User: What does this starting minibinder look like, and how does it sit on its target, a rhodanese-like domain-containing protein from Streptomyces acidiscabies?

Target: MPDATGGWRRGGEAPYATPVPPVVDADWVRAHPGPLVLADVRWFLDGRSGYDAYLAGHLPGAVWVDVDTVLSAPPDPAGGRHPVPEPGEFAWALGLLGIGDGTTVVAYDADGGAYAARLVWLLRSTGRDAALLDGGLVGRSGAIETGAV

Starting binder: MTRAEREFLEALENAQEVNDAVHRIVKAAGGNVTPEQKREFDAREDQARRDVVRAVARLRRAYREEKRRRQ

Predicted complex (target, then binder):
Amino acid sequence: MPDATGGWRRGGEAPYATPVPPVVDADWVRAHPGPLVLADVRWFLDGRSGYDAYLAGHLPGAVWVDVDTVLSAPPDPAGGRHPVPEPGEFAWALGLLGIGDGTTVVAYDADGGAYAARLVWLLRSTGRDAALLDGGLVGRSGAIETGAV
Amino acid sequence: MTRAEREFLEALENAQEVNDAVHRIVKAAGGNVTPEQKREFDAREDQARRDVVRAVARLRRAYREEKRRRQ
């Protein structure tokens, strides 16, 4: 039965049961033994395109996750910029991004982590391992990749 | 679960609840909300987002402190 979050509250698993901590760094990512996807979740309140920013530079191999379509249902012009997505629509979008049931997702953005955190929460609500990337996009020693993955 | 982790999850849950509640209200009204209602909804969503940013900052600090202790 849906609750105040439109069916996202409690998929039957407690989020704190996962062995993946909510924040990881590049060393953790490099050492992770299973399938892992880096997710670029940049969205800008000032109207700049997150996708254009992604194409201009992102972590190697990172997939772009669109806040407006993957992490949100269609908005109403009168309000509600990022309505909670339908769980089935979200699961379908994950499949298109190559994120399977056993895939660990590590997310970053450009806005203090709020959009990356939204992805992490949605994924954990479906029983998947997910974490925020400490250090964000390209630190002092990180490589940059351009173009779509 | 640590206190920072619990606060992080609570902030995220609250943000999703705010987004969903605003969406339901606007949809039930057929998109017919007053300018004052729109400003209120935007403010609630913006505050929830800022609360998540604060929670993330605390979570990252706790993570870095824990990492140092294990070295």
């Amino acid at each position: 039965m849906p609750d105040a979050t439109g069916g996202w509250r409690r998929g039957g698993e407690a989020p704190y049961a996962t062995p993946v901590p909510p924040v990881v760094d590049a060393d953790w990512v490099r050492a992770h033994p299973g399938p892992l996807v880096l997710a670029d979740v940049r969205w800008f309140l000032d109207g700049r395109s997150g996708y254009d920013a992604y194409l201009a530079g992102h972590l190697p191999g990172a997939v772009w996750v669109d806040v407006d379509t993957v992490l949100s249902a269609p908005p109403d012009p009168a309000g509600g910029r990022h309505p909670v997505p339908e769980p089935g629509e979200f699961a379908w979008a994950l499949g298109l991004l190559g994120i399977g049931d056993g895939t660990t997702v590590v997310a970053y953005d450009a806005d203090g982590g709020a959009y990356a955190a939204r992805l992490v929460w949605l994924l954990r609500s479906t029983g998947r391992d997910a974490a925020l990337l400490d250090g964000g996009l390209v630190g002092r020693s990180g490589a940059i990749e351009t173009g779509a993955v | 679960m640590t206190r920072a982790e619990r606060e992080f999850l609570e902030a995220l849950e609250n943000a999703q609840e705010v987004n969903d509640a605003v969406h339901r209200i606007v949809k039930a009204a057929g998109g017919n909300v007053t300018p004052e209602q729109k400003r209120e909804f935007d403010a609630r969503e913006d505050q929830a987002r800022r609360d998540v940013v604060r929670a993330v900052a605390r979570l990252r600090r706790a993570y870095r402190e824990e990492k140092r202790r294990r070295q």

Model: It uses two helices. The first runs past target Pro22, Ala117 and Trp121 to the loop around His82. The second covers target Val23, Ala114 and Leu132, with salt bridges to Arg81, Asp111, Asp134 and Asp25. All structures and binding outcomes here are predictions, with no measured affinities behind them.

User: The first trial is p.Gln16Phe. Binder Gln16 touches target Val84 and Trp121 and hydrogen-bonds to Arg118. Is the new binder predicted to bind more or less avidly?

Model: More avidly, it seems, making this the best design so far. The ring lies against target Val84, Arg118, Trp121 and Leu122. Covering that largely nonpolar patch probably outweighs the lost hydrogen bond.

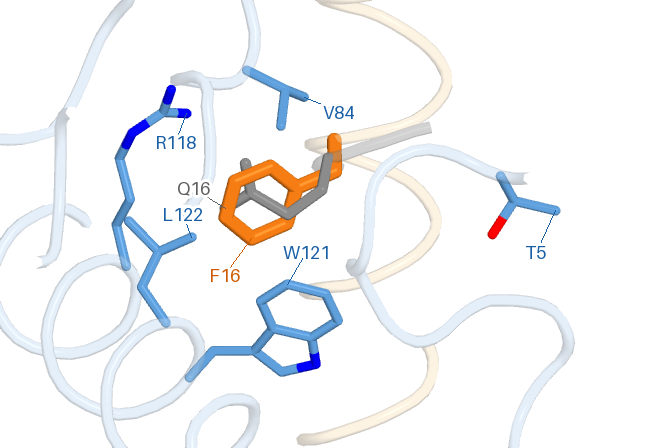
The p.Gln16Phe site, with the old side chain gray, the new one orange, and target residues including Val84, Arg118 and Trp121 blue. Only one of the repeated predictions is pictured each time, with dashes for its possible hydrogen bonds; only those that persist from model to model count as bonds in the text.

User: Next come p.Glu13Gln and p.Leu59Trp. Glu13 touches target Trp121 and hydrogen-bonds to Gly12's backbone; Leu59 rests on target Pro22 and Val23. Is the interaction likely to be reinforced?

Model: No, likely undermined severely, so the pair is dropped. Gln13 keeps only target Trp121, Trp59 keeps only Val23, and binder Arg60 loses a backbone hydrogen bond. Tryptophan may be too bulky here, though either replacement could be responsible.

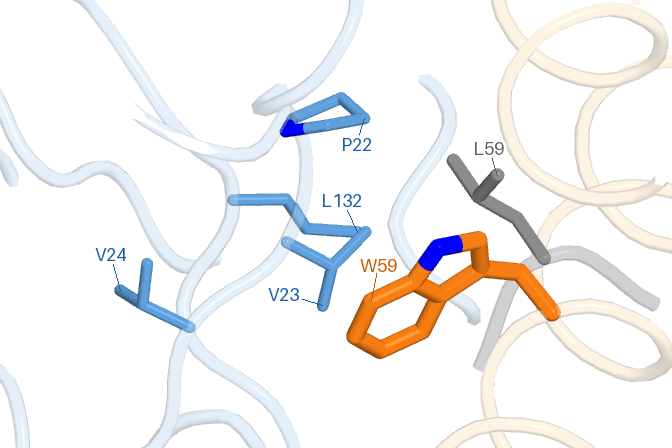
The p.Leu59Trp site with target Pro22, Val23, Val24 and Leu132.

User: Tag the prediction for p.Val52Met with p.Leu59Tyr: better, worse or tie. Val52 touches target Ala114, and Leu59 has its same partners.

Model: Worse, by a wide predicted margin. Met52 only grazes the target, Tyr59 loses target Val23, and the binder shifts, breaking links to target His82 and Arg81. The larger side chains may prevent the helix from seating closely.

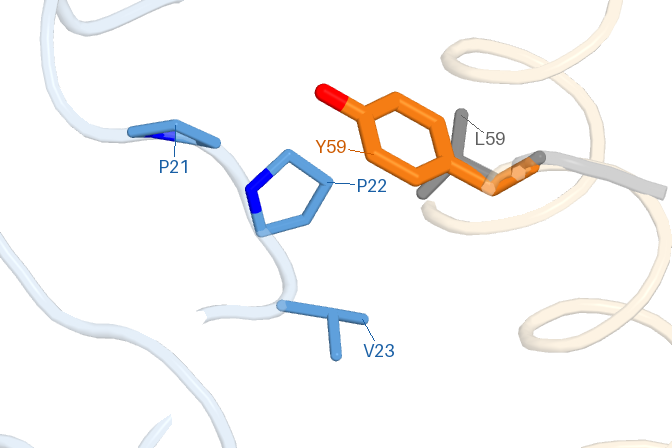
The p.Leu59Tyr site by target Pro21, Pro22 and Val23, with the old binder overlaid on the new pose.

User: Arg49 forms a salt bridge with target Asp111 and touches Tyr115. After p.Arg49Asn, plus p.Leu59Gln beside target Pro22 and Val23, does predicted avidity rise or fall?

Model: It appears to fall. Gln59 keeps both partners, but Asn49 loses the bridge and hardly reaches target Ala114 and Tyr115. Shortening one side chain and making the other polar could each contribute.

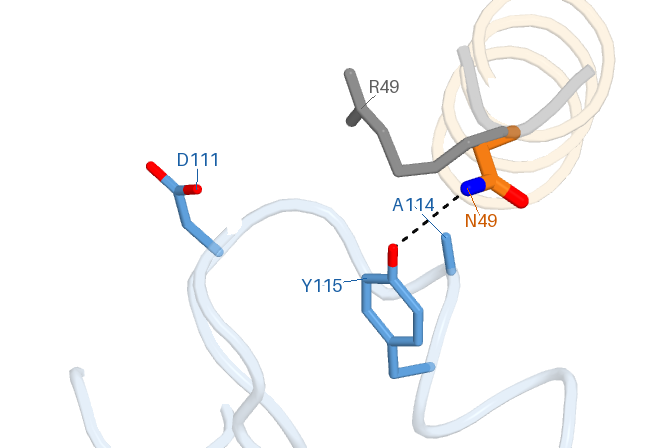
The p.Arg49Asn site with target Asp111, Ala114 and Tyr115.

User: Phe8 lies against target Ala117 and Leu132. Is p.Phe8Gly likely to strengthen the interaction?

Model: No, it is likely left as is, and Phe8 stays. Gly8 makes no lasting contact, but the binder resettles, bringing Met1 to target Pro22 and Leu9 to Arg124. These gains may offset the missing ring.

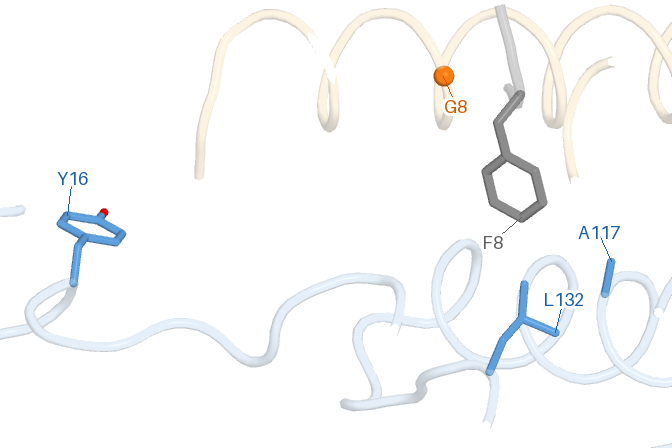
The p.Phe8Gly site with target Tyr16, Ala117 and Leu132.

User: Glu45 just brushes target Gly80 and Arg81. Pair p.Glu45Gln with p.Arg49Asn, at the bridge to target Asp111: better, worse or tie?

Model: Much worse, by prediction. Gln45 remains peripheral, and Asn49 again loses the bridge and most of its hold on target Tyr115. Removing a negative charge near target Arg81 may add to the cost, but neither effect is isolated.

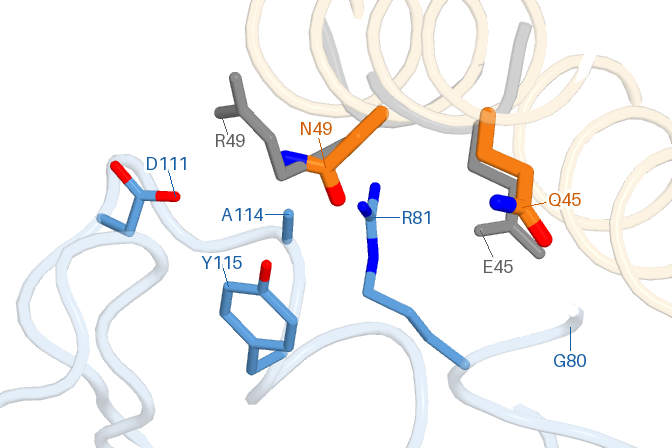
The p.Glu45Gln and p.Arg49Asn sites with target Gly80, Arg81, Asp111, Ala114 and Tyr115.

User: Glu13 meets target Gly12 and Trp121, and Val53 meets target Gly112. With p.Glu13Tyr and p.Val53Arg, is modelled binding more or less avid?

Model: Less avid, it seems. Tyr13 retains target Trp121 but loses Gly12, while Arg53 gains a salt bridge to target Asp111. The contacts do not clearly explain the decline.

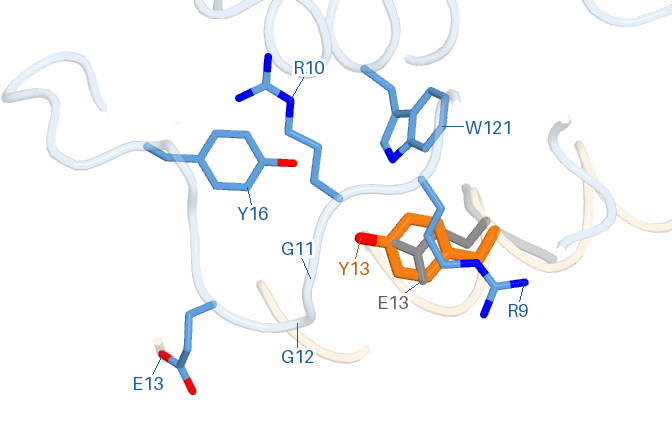
The p.Glu13Tyr site with target Arg10, Gly12 and Trp121.

User: Gly31, in the binder's loop, skims target Asp76 and Ala78. Is p.Gly31His likely to reinforce binding?

Model: No, likely no real change, so glycine remains. His31 does hydrogen-bond to target Asp76, but at the interface's edge such a bond may be worth little more than one to water.

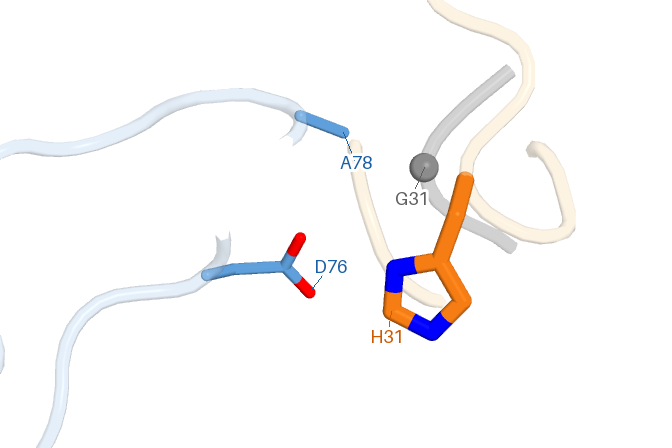
The p.Gly31His site with target Asp76 and Ala78.

User: Glu5 touches target Pro22, and Phe16 covers the patch around target Trp121. Which tag fits p.Glu5Asp with p.Phe16Lys?

Model: Worse, and the predicted drop is large. Asp5 scarcely reaches target Pro22, Lys16 keeps only Trp121, and binder Asn19 loses its hydrogen bond to target His82. A positive charge on a nonpolar patch beside target Arg118 is the likelier culprit.

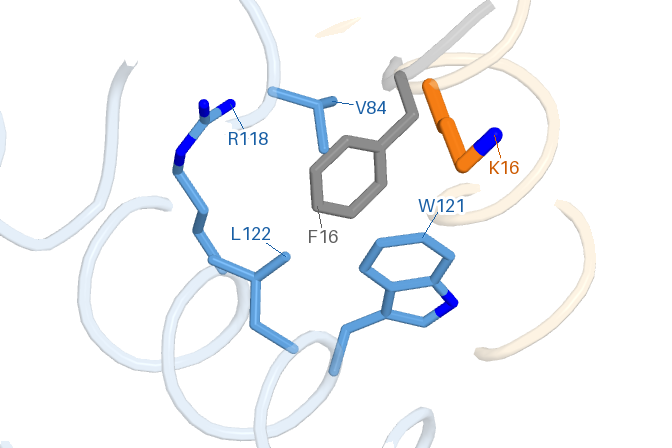
The p.Phe16Lys site with target Val84, Arg118, Trp121 and Leu122.

User: Glu45 sits near target Arg81, and Asp46 forms a salt bridge with it. What happens to predicted avidity after p.Glu45Trp and p.Asp46Tyr?

Model: It seems to drop steeply. Neither aromatic residue finds a stable target contact. Losing both acids probably deprives target Arg81 of the complementary charge it favors.

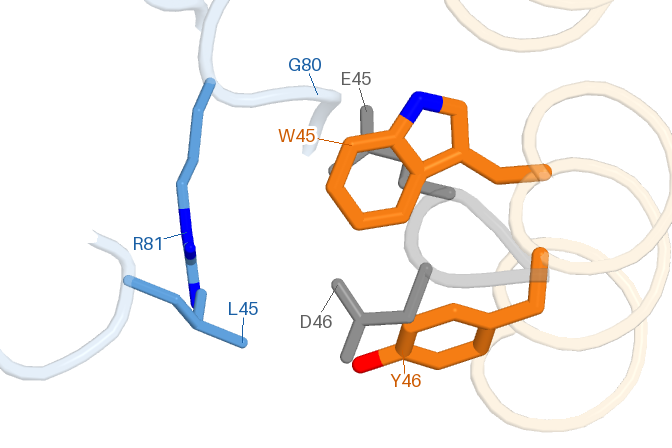
The p.Glu45Trp and p.Asp46Tyr sites with target Leu45, Gly80 and Arg81.

User: Leu12 touches target Ala117 and Trp121, and Asn19 hydrogen-bonds to the backbone of target His82. Are p.Leu12Ala and p.Asn19Gly likely to reinforce the interaction?

Model: Yes, likely reinforced, and this becomes the best design so far. Ala12 keeps both partners, while Gly19 has none. Binder Phe8 and Leu9 gain target Pro22, although Arg49 loses its bridge. Smaller side chains may let the first helix settle more favorably, but neither can take the credit alone.

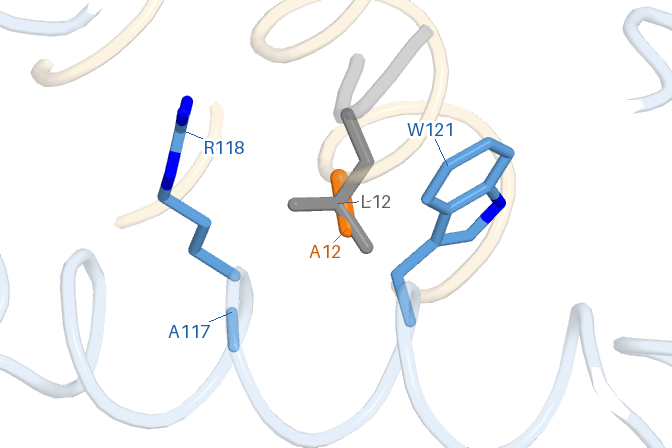
The p.Leu12Ala site with target Ala117, Arg118 and Trp121.

User: Glu13 now hydrogen-bonds to target Tyr16 and touches Trp121. Arg49 contacts target Ala114 and Tyr115, close to the like-charged Arg81. Better, worse or tie for p.Glu13Tyr with p.Arg49Ile?

Model: A predicted tie, so neither is kept. Tyr13 retains target Trp121, and Ile49 retains Ala114 and Tyr115. Relief from charge repulsion may balance the lost hydrogen bonds. The tie also casts suspicion on Arg53 in the earlier Tyr13 pairing.

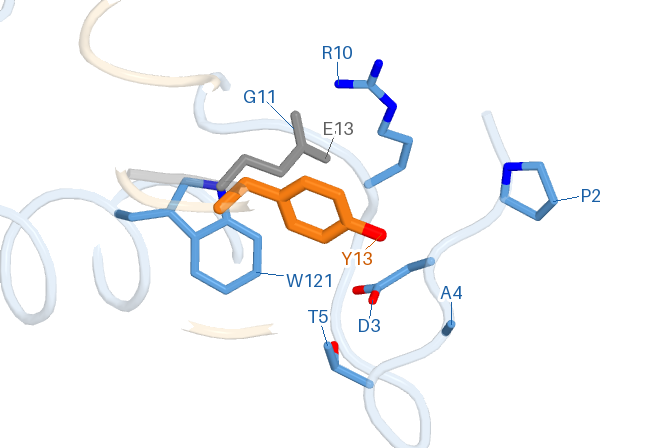
The p.Glu13Tyr site with target Thr5, Arg10, Gly11 and Trp121.

User: Leu9 touches target Tyr16, Pro22 and Arg124, while Gly19 has no steady partner. After p.Leu9Trp and p.Gly19Asp, is predicted binding more or less avid?

Model: More avid, apparently, so both enter the best design so far. Trp9 spreads across target Pro15, Pro22, Val120, Trp121 and Arg124. Asp19 touches target His82 and forms a salt bridge with Arg118. Broader nonpolar coverage and a matched charge could both help.

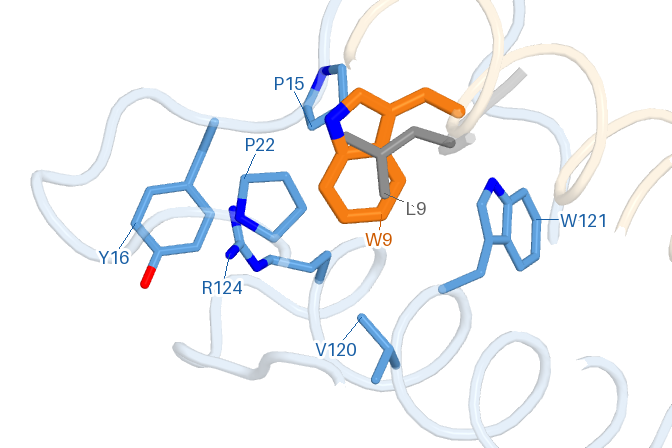
The p.Leu9Trp site with target Pro15, Pro22, Val120, Trp121 and Arg124.

User: Gly31 lies loosely by target Asp76 and Ala78, and Lys38 touches that same alanine. Are p.Gly31Pro and p.Lys38Glu likely to strengthen binding?

Model: No, binding is likely unchanged, and neither carries forward. Pro31 has no persistent contact, and Glu38 still meets target Ala78. An uncharged partner at the rim is probably indifferent to the charge reversal.

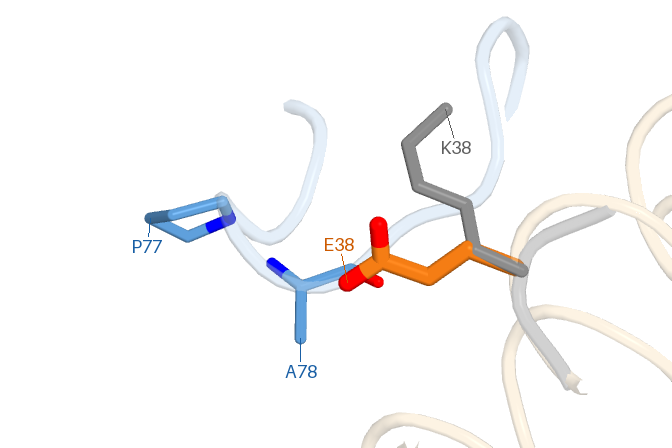
The p.Lys38Glu site with target Pro77 and Ala78.

User: Phe16 now touches target Trp8, Val84, Trp121 and Leu122, and Arg49 again bridges to target Asp111. How would you tag p.Phe16Leu with p.Arg49Glu?

Model: Tie, as modelled, so the design stands. Leu16 covers target Val84, Arg118 and Trp121, while Glu49 hydrogen-bonds to target Tyr115. The Asp111 bridge thus looks dispensable; asparagine's earlier trouble may have been poor contact with Tyr115.

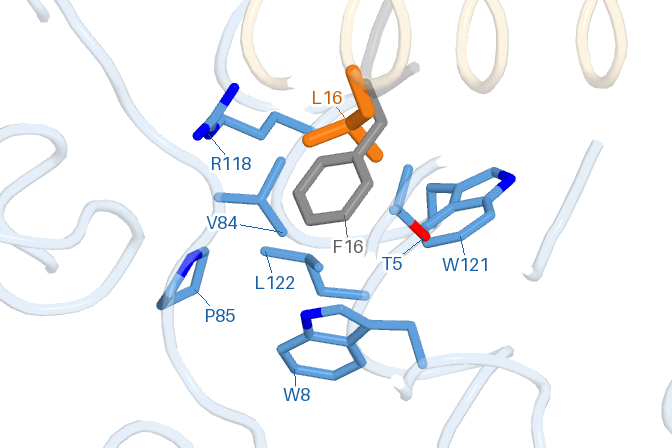
The p.Phe16Leu site with target Trp8, Val84, Arg118, Trp121 and Leu122.

User: Val56 rests on target Gly113 and Leu132. With p.Val56Ser, and p.Phe16Met on the target's Trp121 patch, is avidity expected to rise or fall?

Model: Apparently neither, and both are set aside. Met16 contacts target Val84, Arg118, Trp121 and Leu122, suggesting that a sizable nonpolar side chain suffices. Ser56 makes only faint contact and binder Arg60 loses its polar links; why this costs so little is unclear.

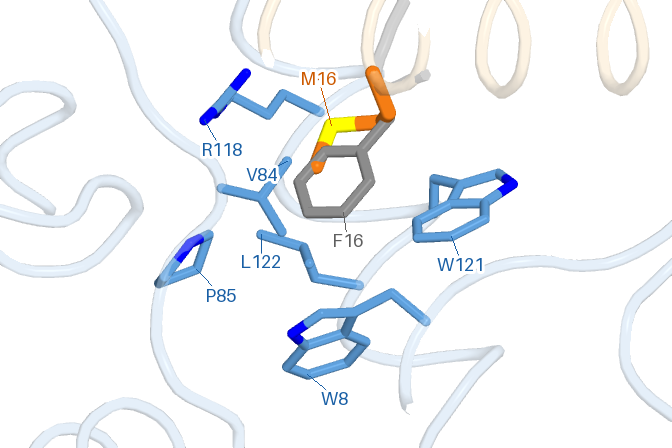
The p.Phe16Met site with target Trp8, Val84, Arg118, Trp121 and Leu122.

User: Glu13 touches target Trp121. Arg60 bonds to the backbone of target Leu133 and bridges to Asp134. Is the interaction likely to be reinforced by p.Glu13Leu and p.Arg60Met?

Model: No, likely left as is, so these are not retained. Leu13 touches target Arg10 and Trp121, and Met60 lies against target Val23 and Asp134. Nonpolar contact may compensate for the lost polar bonds.

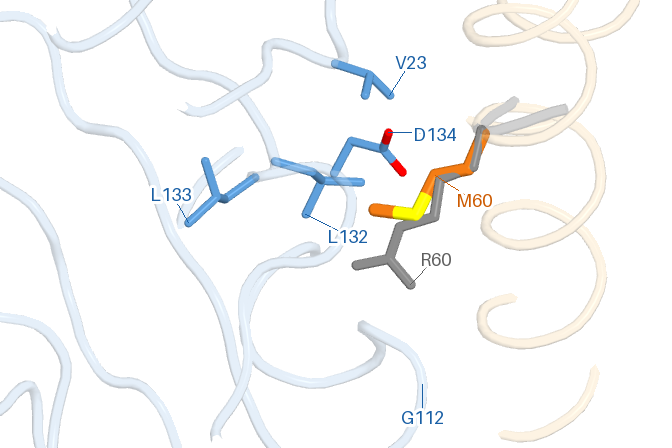
The p.Arg60Met site with target Val23, Leu132, Leu133 and Asp134.

User: Which design comes out best overall?

Model: The one carrying p.Leu9Trp, p.Leu12Ala, p.Gln16Phe and p.Asn19Asp, the last reached through glycine. It is predicted to bind far better than the start, with a confidently modelled interface.

Final binder: MTRAEREFWEAAENAFEVDDAVHRIVKAAGGNVTPEQKREFDAREDQARRDVVRAVARLRRAYREEKRRRQ

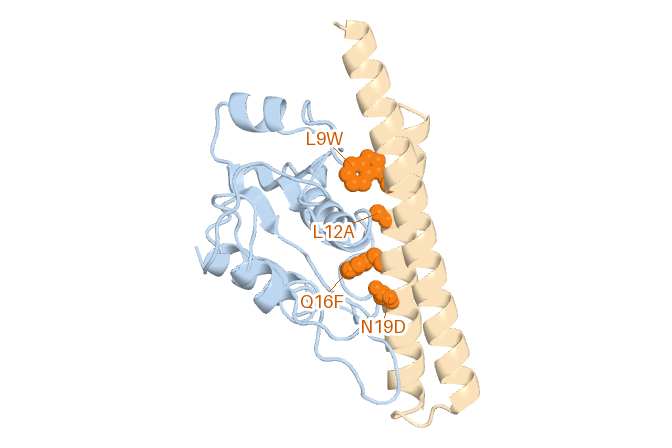
The final complex, target pale blue and binder pale orange, with side chains that differ from the start as orange spheres.

User: What does this target want from a binder?

Model: The predictions favor nonpolar coverage around target Trp121: tryptophan at binder position 9, a small alanine at 12, and phenylalanine at 16, where leucine or methionine also seems tolerated. They favor acids facing the target's arginines, with binder Asp19 at Arg118 and binder Glu45 and Asp46 at Arg81.

On the second helix, they favor keeping Val52, Val53 and Leu59, plus a side chain at 49 that sits well against target Tyr115. Binder Tyr63, Arg64 and Lys67 make polar contacts with target Asp25 or Asp134, but remain untested. Binder positions 8, 13, 31, 38, 56 and 60 look more forgiving.

The predictions argue against lysine at 16, asparagine at 49, aromatic or polar replacements at 59, and removing the acids at 45 and 46. Only position 16 has a gain isolated by a single replacement, so the other preferences, drawn mostly from pairs, are less certain.